Biochemist: Which surface does this antibody Fv cover on its target, the glycine cleavage system H protein from Gammaproteobacteria?

The target sequence is MSNIPAELKYVKSHEWIRVEDDGTVTVGVTDYAQQQLGDVVFVELPEVDTEVGDGDDIAVVESVKAASDIYAPLPGKIIAVNEALVDAPEKVNEDPYGEAWFFRMELANADDLNELLSADDYAAECE

The starting binder is VH: QVQLVQSGAEVKKPGASVKVSCKASGYTFTKYNINWMRQAPGQGLEWMGWIMPYVGIAKYADKFQGRVTFTLDTSISTAYMELSRLRSDDTAVYYCARLRRLGGYLDYWGQGTLVTVSS VL: DVVMTQSPLSLPVTLGQPASISCRSSQSLSESYFRSSLHWYLQKPGQSPQLLIYKISNRASGVPDRFSGSGSGTDFTLKISRVEAEDVGVYYCMQRLESTFTFGQGTKLEIK

Here is the predicted structure of the unmutated complex.
């Protein structure tokens, strides 16, 4: 059983999205994803100012048993990355919804948020 | 320029071991995994395993588990593959290749090392 | 265990004509959490393999636009719109699932 915070939005590829007060979004991997990966040993983050399309693979999380690409949940531009995560990749296992955020982005179109999954709909994907 | 340069051809007798080197240049060695493949004469490519230089962890294909060991010397950006208890059917060209983690594909390959096992 | 099956294994083609190579995976690439994708390599005579197409349809640097890849699920295709003499060699598909890699058997392309 994994933790799925009710206030976040989700995608089927197991990224979580937090909508910030200024309309930007913060993206990371879910508790389900980190459980499937096991011990995370490496994270690769995108460059700030990168323009991304829906579903572009823009980051990597790698564990001792697997690697997974991290996908842009929506079209937009990368405005910040969590550089501290590169030095402490185990935070993905320890605090996936807090300290282990991967990147922040400006959305190309704010209406695209309507395409994201609710916590209940995402929970159904994990069953 | 990214380059992977392997050690020269080897001739071995059955029961011996061989150690092939793969020297990397043109990139930060610890940022990419190294995969090892082999190709017997007239045959297809066969994956042997990989090593993560960042953490020193290796994974071996089941077929080679117990006979192959991957090692590193990060001070000279070099990966090694050692195969023990050689048999005649280990005769092959052995390749190292760099894994690009994003997307999971082998973007640069070494030139290959022919290992011939004969009595 | 994932098995990658290529068809045909031998492909004689007339210069300037199209060619098509099929790769079938025994397991769907879209059904595992540990996302997998399908890549294509070309091994020219006497050379090491070289990356041709990555992530199904993306051409590697320097690969001519006559090469294209497509597919989903278990079925993937590499197409060459007009075969040139330099295209001779053995074509391999490759899949990563979890942490393991599997190559197809190879398709030898020859000029008739």

Structural biologist: It covers several strands bearing hydrophobic and acidic side chains, plus an adjoining loop and helix. All structures here are computed, and each substitution's effect is inferred from a model's rating of the interface, not measured. HC and LC mark the binder's heavy and light chains, and numbering is sequential along each chain.

Biochemist: The first round is HC R101L/L102H. HC Arg101 touches target Phe42 and Val60 and salt-bridges Glu62, while HC Leu102 lies against target Asp57 through Val60 and Asp69. What happens?

Structural biologist: The modelled interaction gets far weaker. No reliable pose emerges, so the contacts cannot explain why.

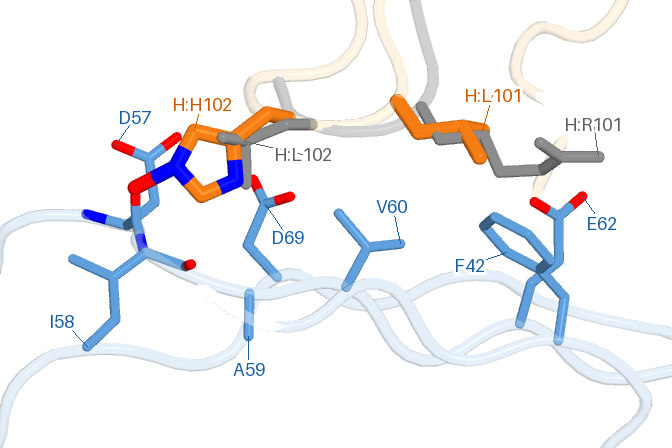
HC R101L/L102H near target Phe42, Val60 and Glu62, with old side chains gray, new ones orange and target residues blue. Only one of the repeated predictions is pictured each time, with dashes for its possible hydrogen bonds; the text goes by what most predictions agree on, which may be fewer bonds.

Biochemist: And LC R35S/S99D? LC Arg35 rests on target Tyr71, and LC Ser99 hydrogen-bonds to the target backbone at Lys65 and Ala66.

Structural biologist: Predicted binding is about unchanged, so the start remains the current lead. LC Ser35 bonds to target Asp69's backbone, while LC Asp99 merely touches target Lys65. Gains and losses may cancel.

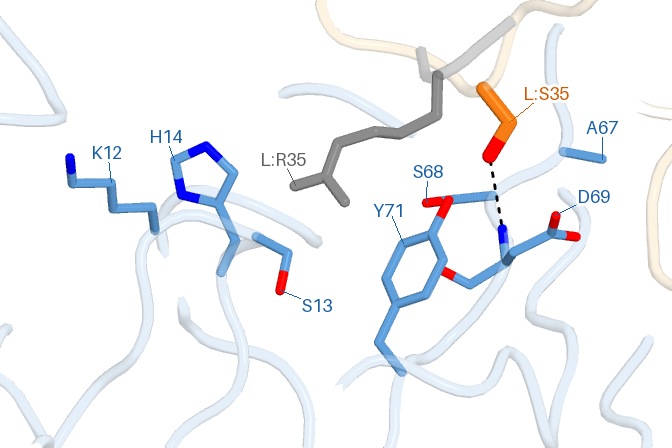
LC R35S beside target Asp69 and Tyr71.

Biochemist: Next comes HC N33W with LC Y33W. The asparagine hydrogen-bonds to target Glu62, and the tyrosine meets target His14, Ala33 and Gln36.

Structural biologist: The pair underperforms in silico and cannot be placed with confidence. Either tryptophan might be too bulky.

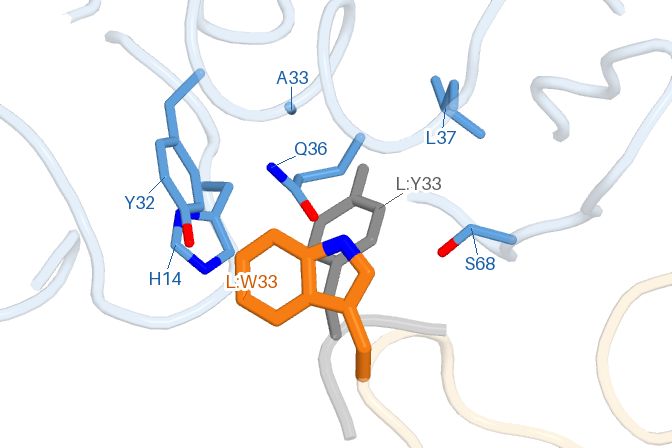
LC Y33W near target His14, Ala33 and Gln36.

Biochemist: What about HC L102Y with LC K55Y? Both original residues touch target Asp57, the lysine through a salt bridge.

Structural biologist: That is predicted to impair binding severely. The pose is uncertain, though tyrosine cannot supply lysine's charge and may crowd the leucine's site.

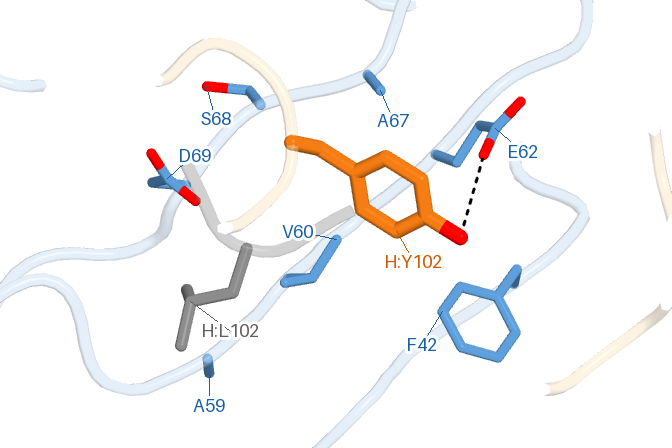
HC L102Y with target Ala59, Val60 and Asp69.

Biochemist: HC V55F with LC S99I replaces a valine grazing target Val41 and the serine bonded to the target's Lys65 loop. How does it fare?

Structural biologist: It is far inferior by the score. Added bulk is a possible cause, but there is no dependable pose to inspect.

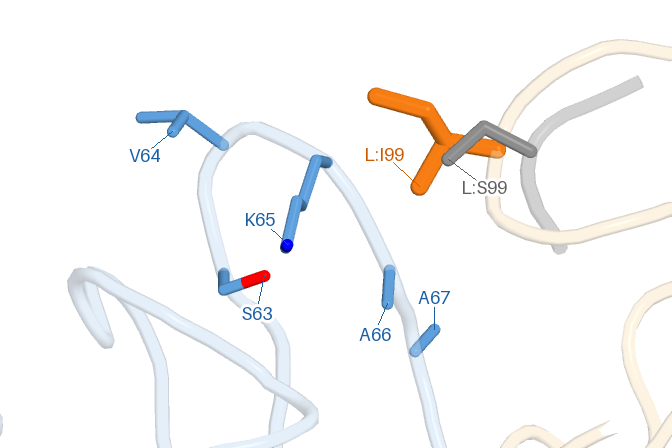
LC S99I beside target Val64, Lys65 and Ala66.

Biochemist: What does HC H101 in place of arginine do, the single substitution R101H? That arginine lies on target Phe42 and Val60 and pairs with Glu62.

Structural biologist: It is predicted to boost binding greatly and becomes the current lead. Histidine keeps the packing and hydrogen-bonds to target Glu62, which loses HC Asn33 but gains a salt bridge from LC Arg96. HC Met52 also reaches target Val41 and Phe42. The compact ring probably lets neighbouring loops settle better.

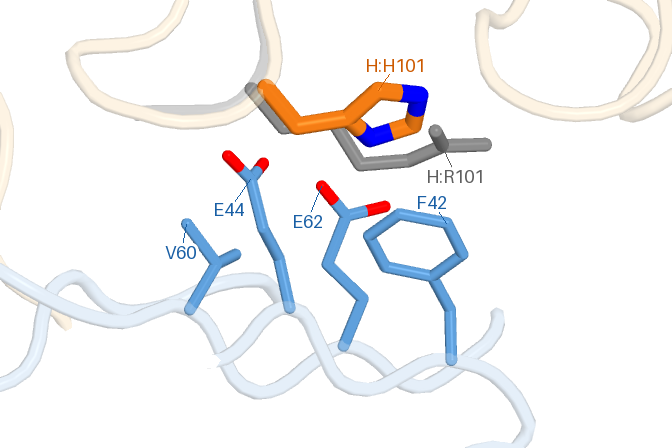
HC R101H among target Phe42, Val60 and Glu62.

Biochemist: Then HC Y54K with LC R35S? Here the tyrosine bonds to target Val86's backbone, and the arginine bonds to target Ser13 and touches Tyr71.

Structural biologist: The pair outperforms the current lead in silico, and both carry forward. HC Lys54 touches target Val86 and salt-bridges Asp87. LC Ser35 nestles against target Ser68 and bonds to the backbone of Ala67 and Asp69. Either charge pairing or the close backbone fit could be responsible.

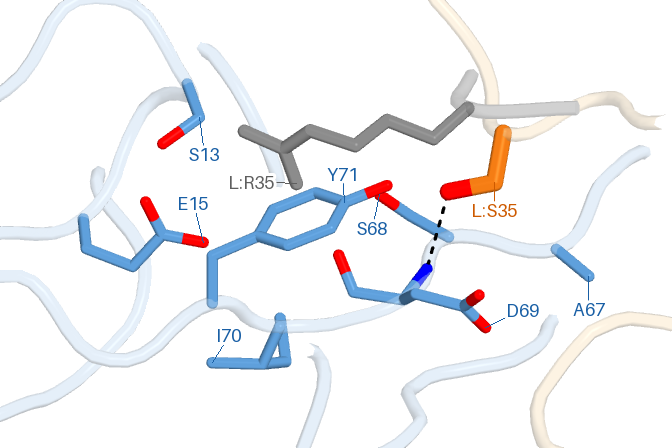
LC R35S alongside target Ala67, Ser68 and Asp69.

Biochemist: HC L102Y/G103Q changes the leucine lying across target Ile58 to Val60 and a glycine whose backbone bonds to target Asp69. The result?

Structural biologist: The modelled interaction becomes much weaker, with no trustworthy pose. This loop tip may lack room for larger residues.

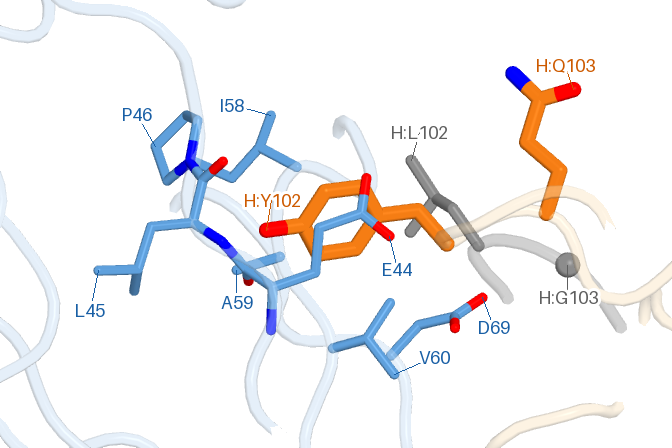
HC L102Y/G103Q laid onto the earlier design's pose, near target Ile58, Val60 and Asp69.

Biochemist: And HC R100H with LC S99L? The arginine salt-bridges target Glu44, and the serine now bonds to the backbone of target Val64 and Lys65.

Structural biologist: Together they are predicted to diminish binding sharply. HC His100 finds no stable partner, while LC Leu99 touches target Glu62, Lys65 and Ala66 without serine's hydrogen bonds. HC His101 stops packing against target Glu62, so the leucine may be intruding.

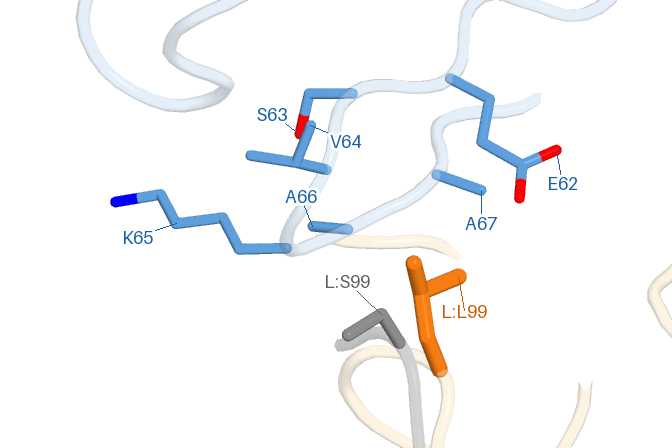
LC S99L near target Glu62, Lys65 and Ala66.

Biochemist: What of HC I57Y/L102F? The isoleucine contacts target Val41 and Val64, and the leucine still spans target Asp57 through Val60 and Asp69.

Structural biologist: It underperforms badly in silico. HC Tyr57 retains only target Val64, and HC Phe102 trades target Ile58 and Ala59 for Tyr71. Aliphatic side chains seem to fit better at one or both sites.

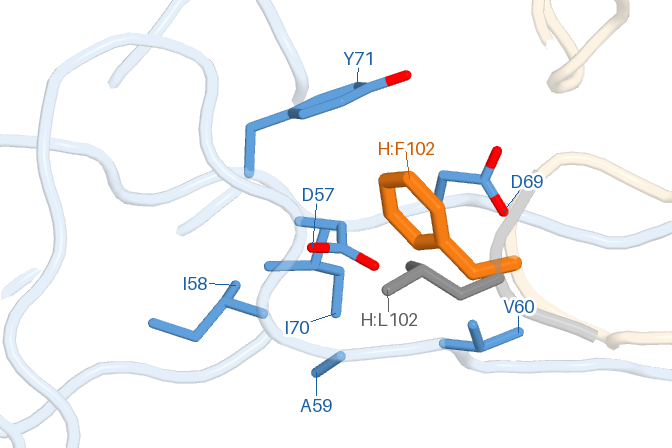
HC L102F with target Asp57, Val60, Asp69 and Tyr71.

Biochemist: HC W50Y alters a tryptophan resting on target Val64. What follows?

Structural biologist: Predicted binding falls steeply. Tyrosine only brushes that valine, and other contacts shift, with HC Ile57 leaving target Val41. The larger indole is probably needed to cover this hydrophobic spot.

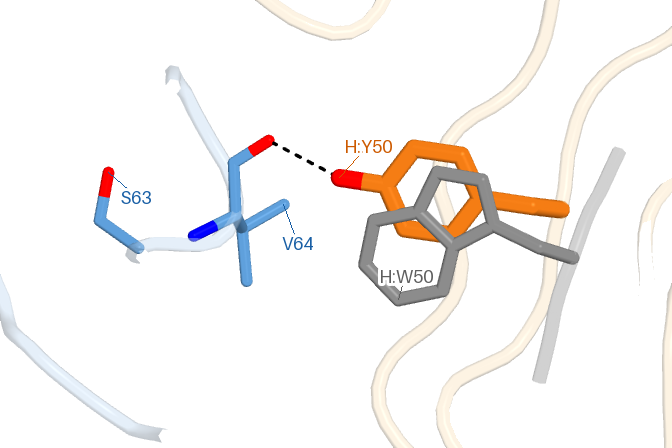
HC W50Y beside target Ser63 and Val64.

Biochemist: How about LC S99A, at the serine bonded to target Val64 and Lys65?

Structural biologist: It is level by the score and is not kept. Alanine just skims the loop, suggesting that small size matters more here than the hydroxyl.

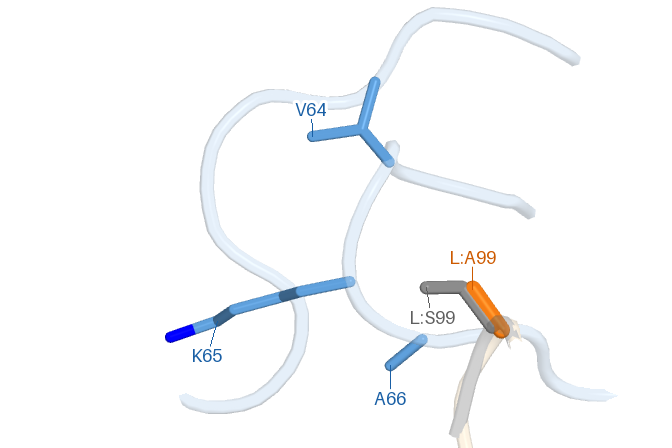
LC S99A near target Val64, Lys65 and Ala66.

Biochemist: And HC R100I, at the arginine paired with target Glu44?

Structural biologist: The modelled interaction hardly changes, so the current lead stands. Isoleucine makes no lasting contact, and HC Lys54 swaps its bridge to target Asp87 for a bond to Val86's backbone. Both bridges look dispensable, although new LC contacts with target Ala66 and Ala67 may compensate.

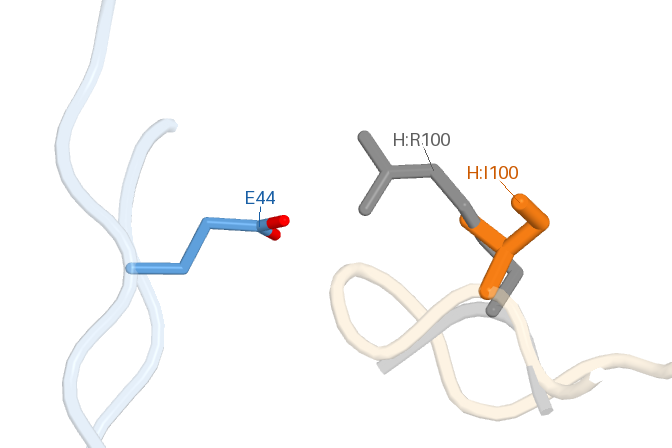
HC R100I with target Glu44.

Biochemist: Next is HC H101R with LC S35M. The histidine touches target Phe42 and Val60 and bonds to Glu62, while the serine bonds to target Ala67 and Asp69.

Structural biologist: This round is far inferior by the score. Arginine salt-bridges target Glu62, but HC Met52 leaves target Phe42, and LC Met35 lacks the hydrogen bond to target Asp69. That agrees with the earlier preference for histidine, though methionine may contribute.

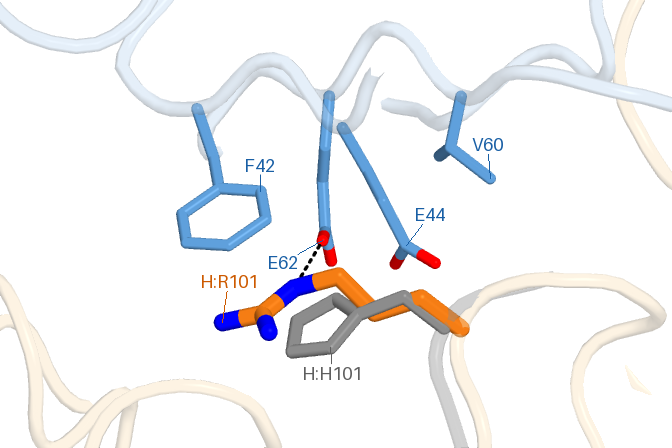
HC H101R among target Phe42, Val60 and Glu62.

Biochemist: What about HC V55P with LC Y33F? The valine scarcely reaches target Val41, and the tyrosine meets target His14, Tyr32, Ala33 and Gln36.

Structural biologist: They are predicted to improve binding, and both join the current lead. HC Pro55 sits against target Val41, LC Phe33 keeps the tyrosine's partners except target Ala33, and LC Glu98 reaches target Ala66. Proline may steady its loop, but the two effects cannot be separated.

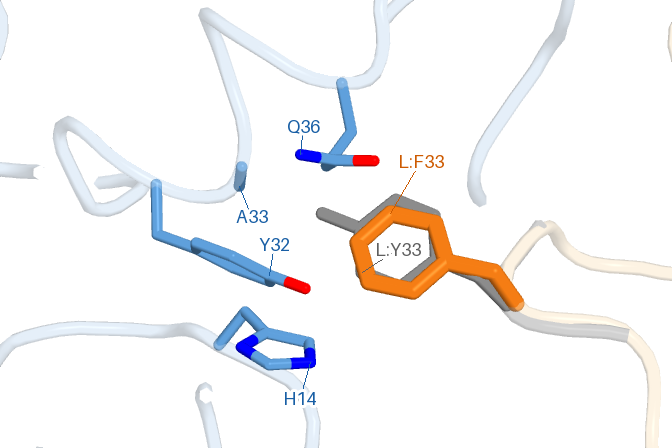
LC Y33F beside target His14, Tyr32 and Gln36.

Biochemist: And HC A58T/H101L? The alanine has no persistent contact, while the histidine engages target Phe42, Val60 and Glu62.

Structural biologist: The modelled interaction gets far weaker. HC Thr58 remains unengaged. HC Leu101 keeps the hydrophobic contacts but loses target Glu62, as does LC Arg96, so packing alone is probably insufficient.

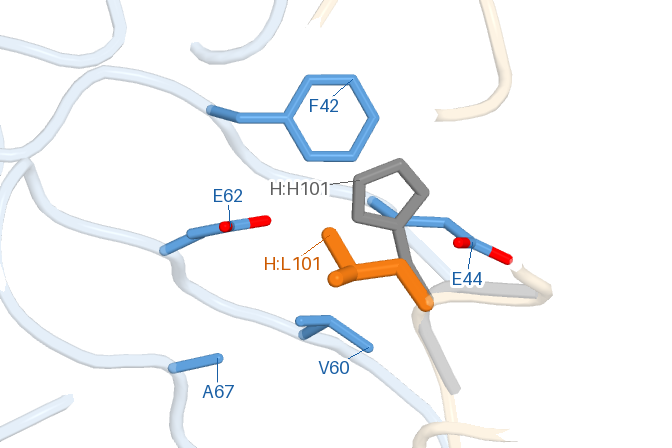
HC H101L near target Phe42, Val60 and Glu62.

Biochemist: Which design is best overall?

Structural biologist: The one carrying HC Y54K/V55P/R101H and LC Y33F/R35S, which far outperforms the start in silico and has a confidently predicted interface.

Its sequence is VH: QVQLVQSGAEVKKPGASVKVSCKASGYTFTKYNINWMRQAPGQGLEWMGWIMPKPGIAKYADKFQGRVTFTLDTSISTAYMELSRLRSDDTAVYYCARLRHLGGYLDYWGQGTLVTVSS VL: DVVMTQSPLSLPVTLGQPASISCRSSQSLSESFFSSSLHWYLQKPGQSPQLLIYKISNRASGVPDRFSGSGSGTDFTLKISRVEAEDVGVYYCMQRLESTFTFGQGTKLEIK

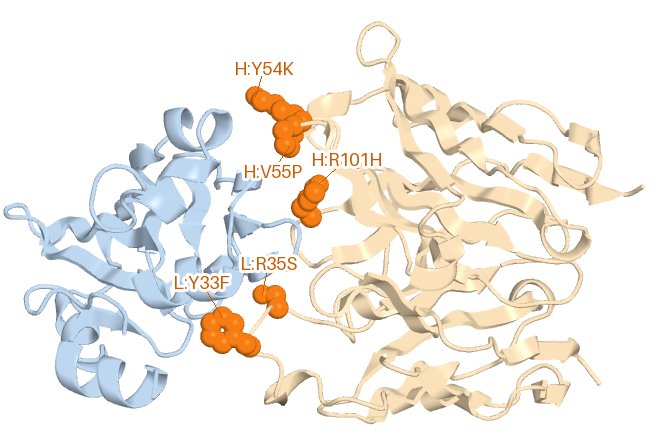
The final complex, with the target pale blue, the binder pale orange and side chains differing from the start as orange spheres.

Biochemist: So what does this target want from a binder?

Structural biologist: At the centre, the predictions favor HC His101, a compact polar ring that covers target Phe42 and Val60 while bonding to Glu62, and HC Trp50, a large aromatic over target Val64. Single substitutions support both. Paired substitutions suggest aliphatic residues at HC Leu102 and Ile57, proline at HC 55 against target Val41, lysine at HC 54 near target Asp87, phenylalanine at LC 33 against the helix, and serine at LC 35 along the target backbone.

They disfavor arginine or leucine at HC 101 and tyrosine at HC 50. Rings at HC 102 and bulky aliphatics at LC 99 also look unfavorable, though they appear only in pairs. Acidic as this surface is, predicted binding seems to depend more on close fit than on any one salt bridge.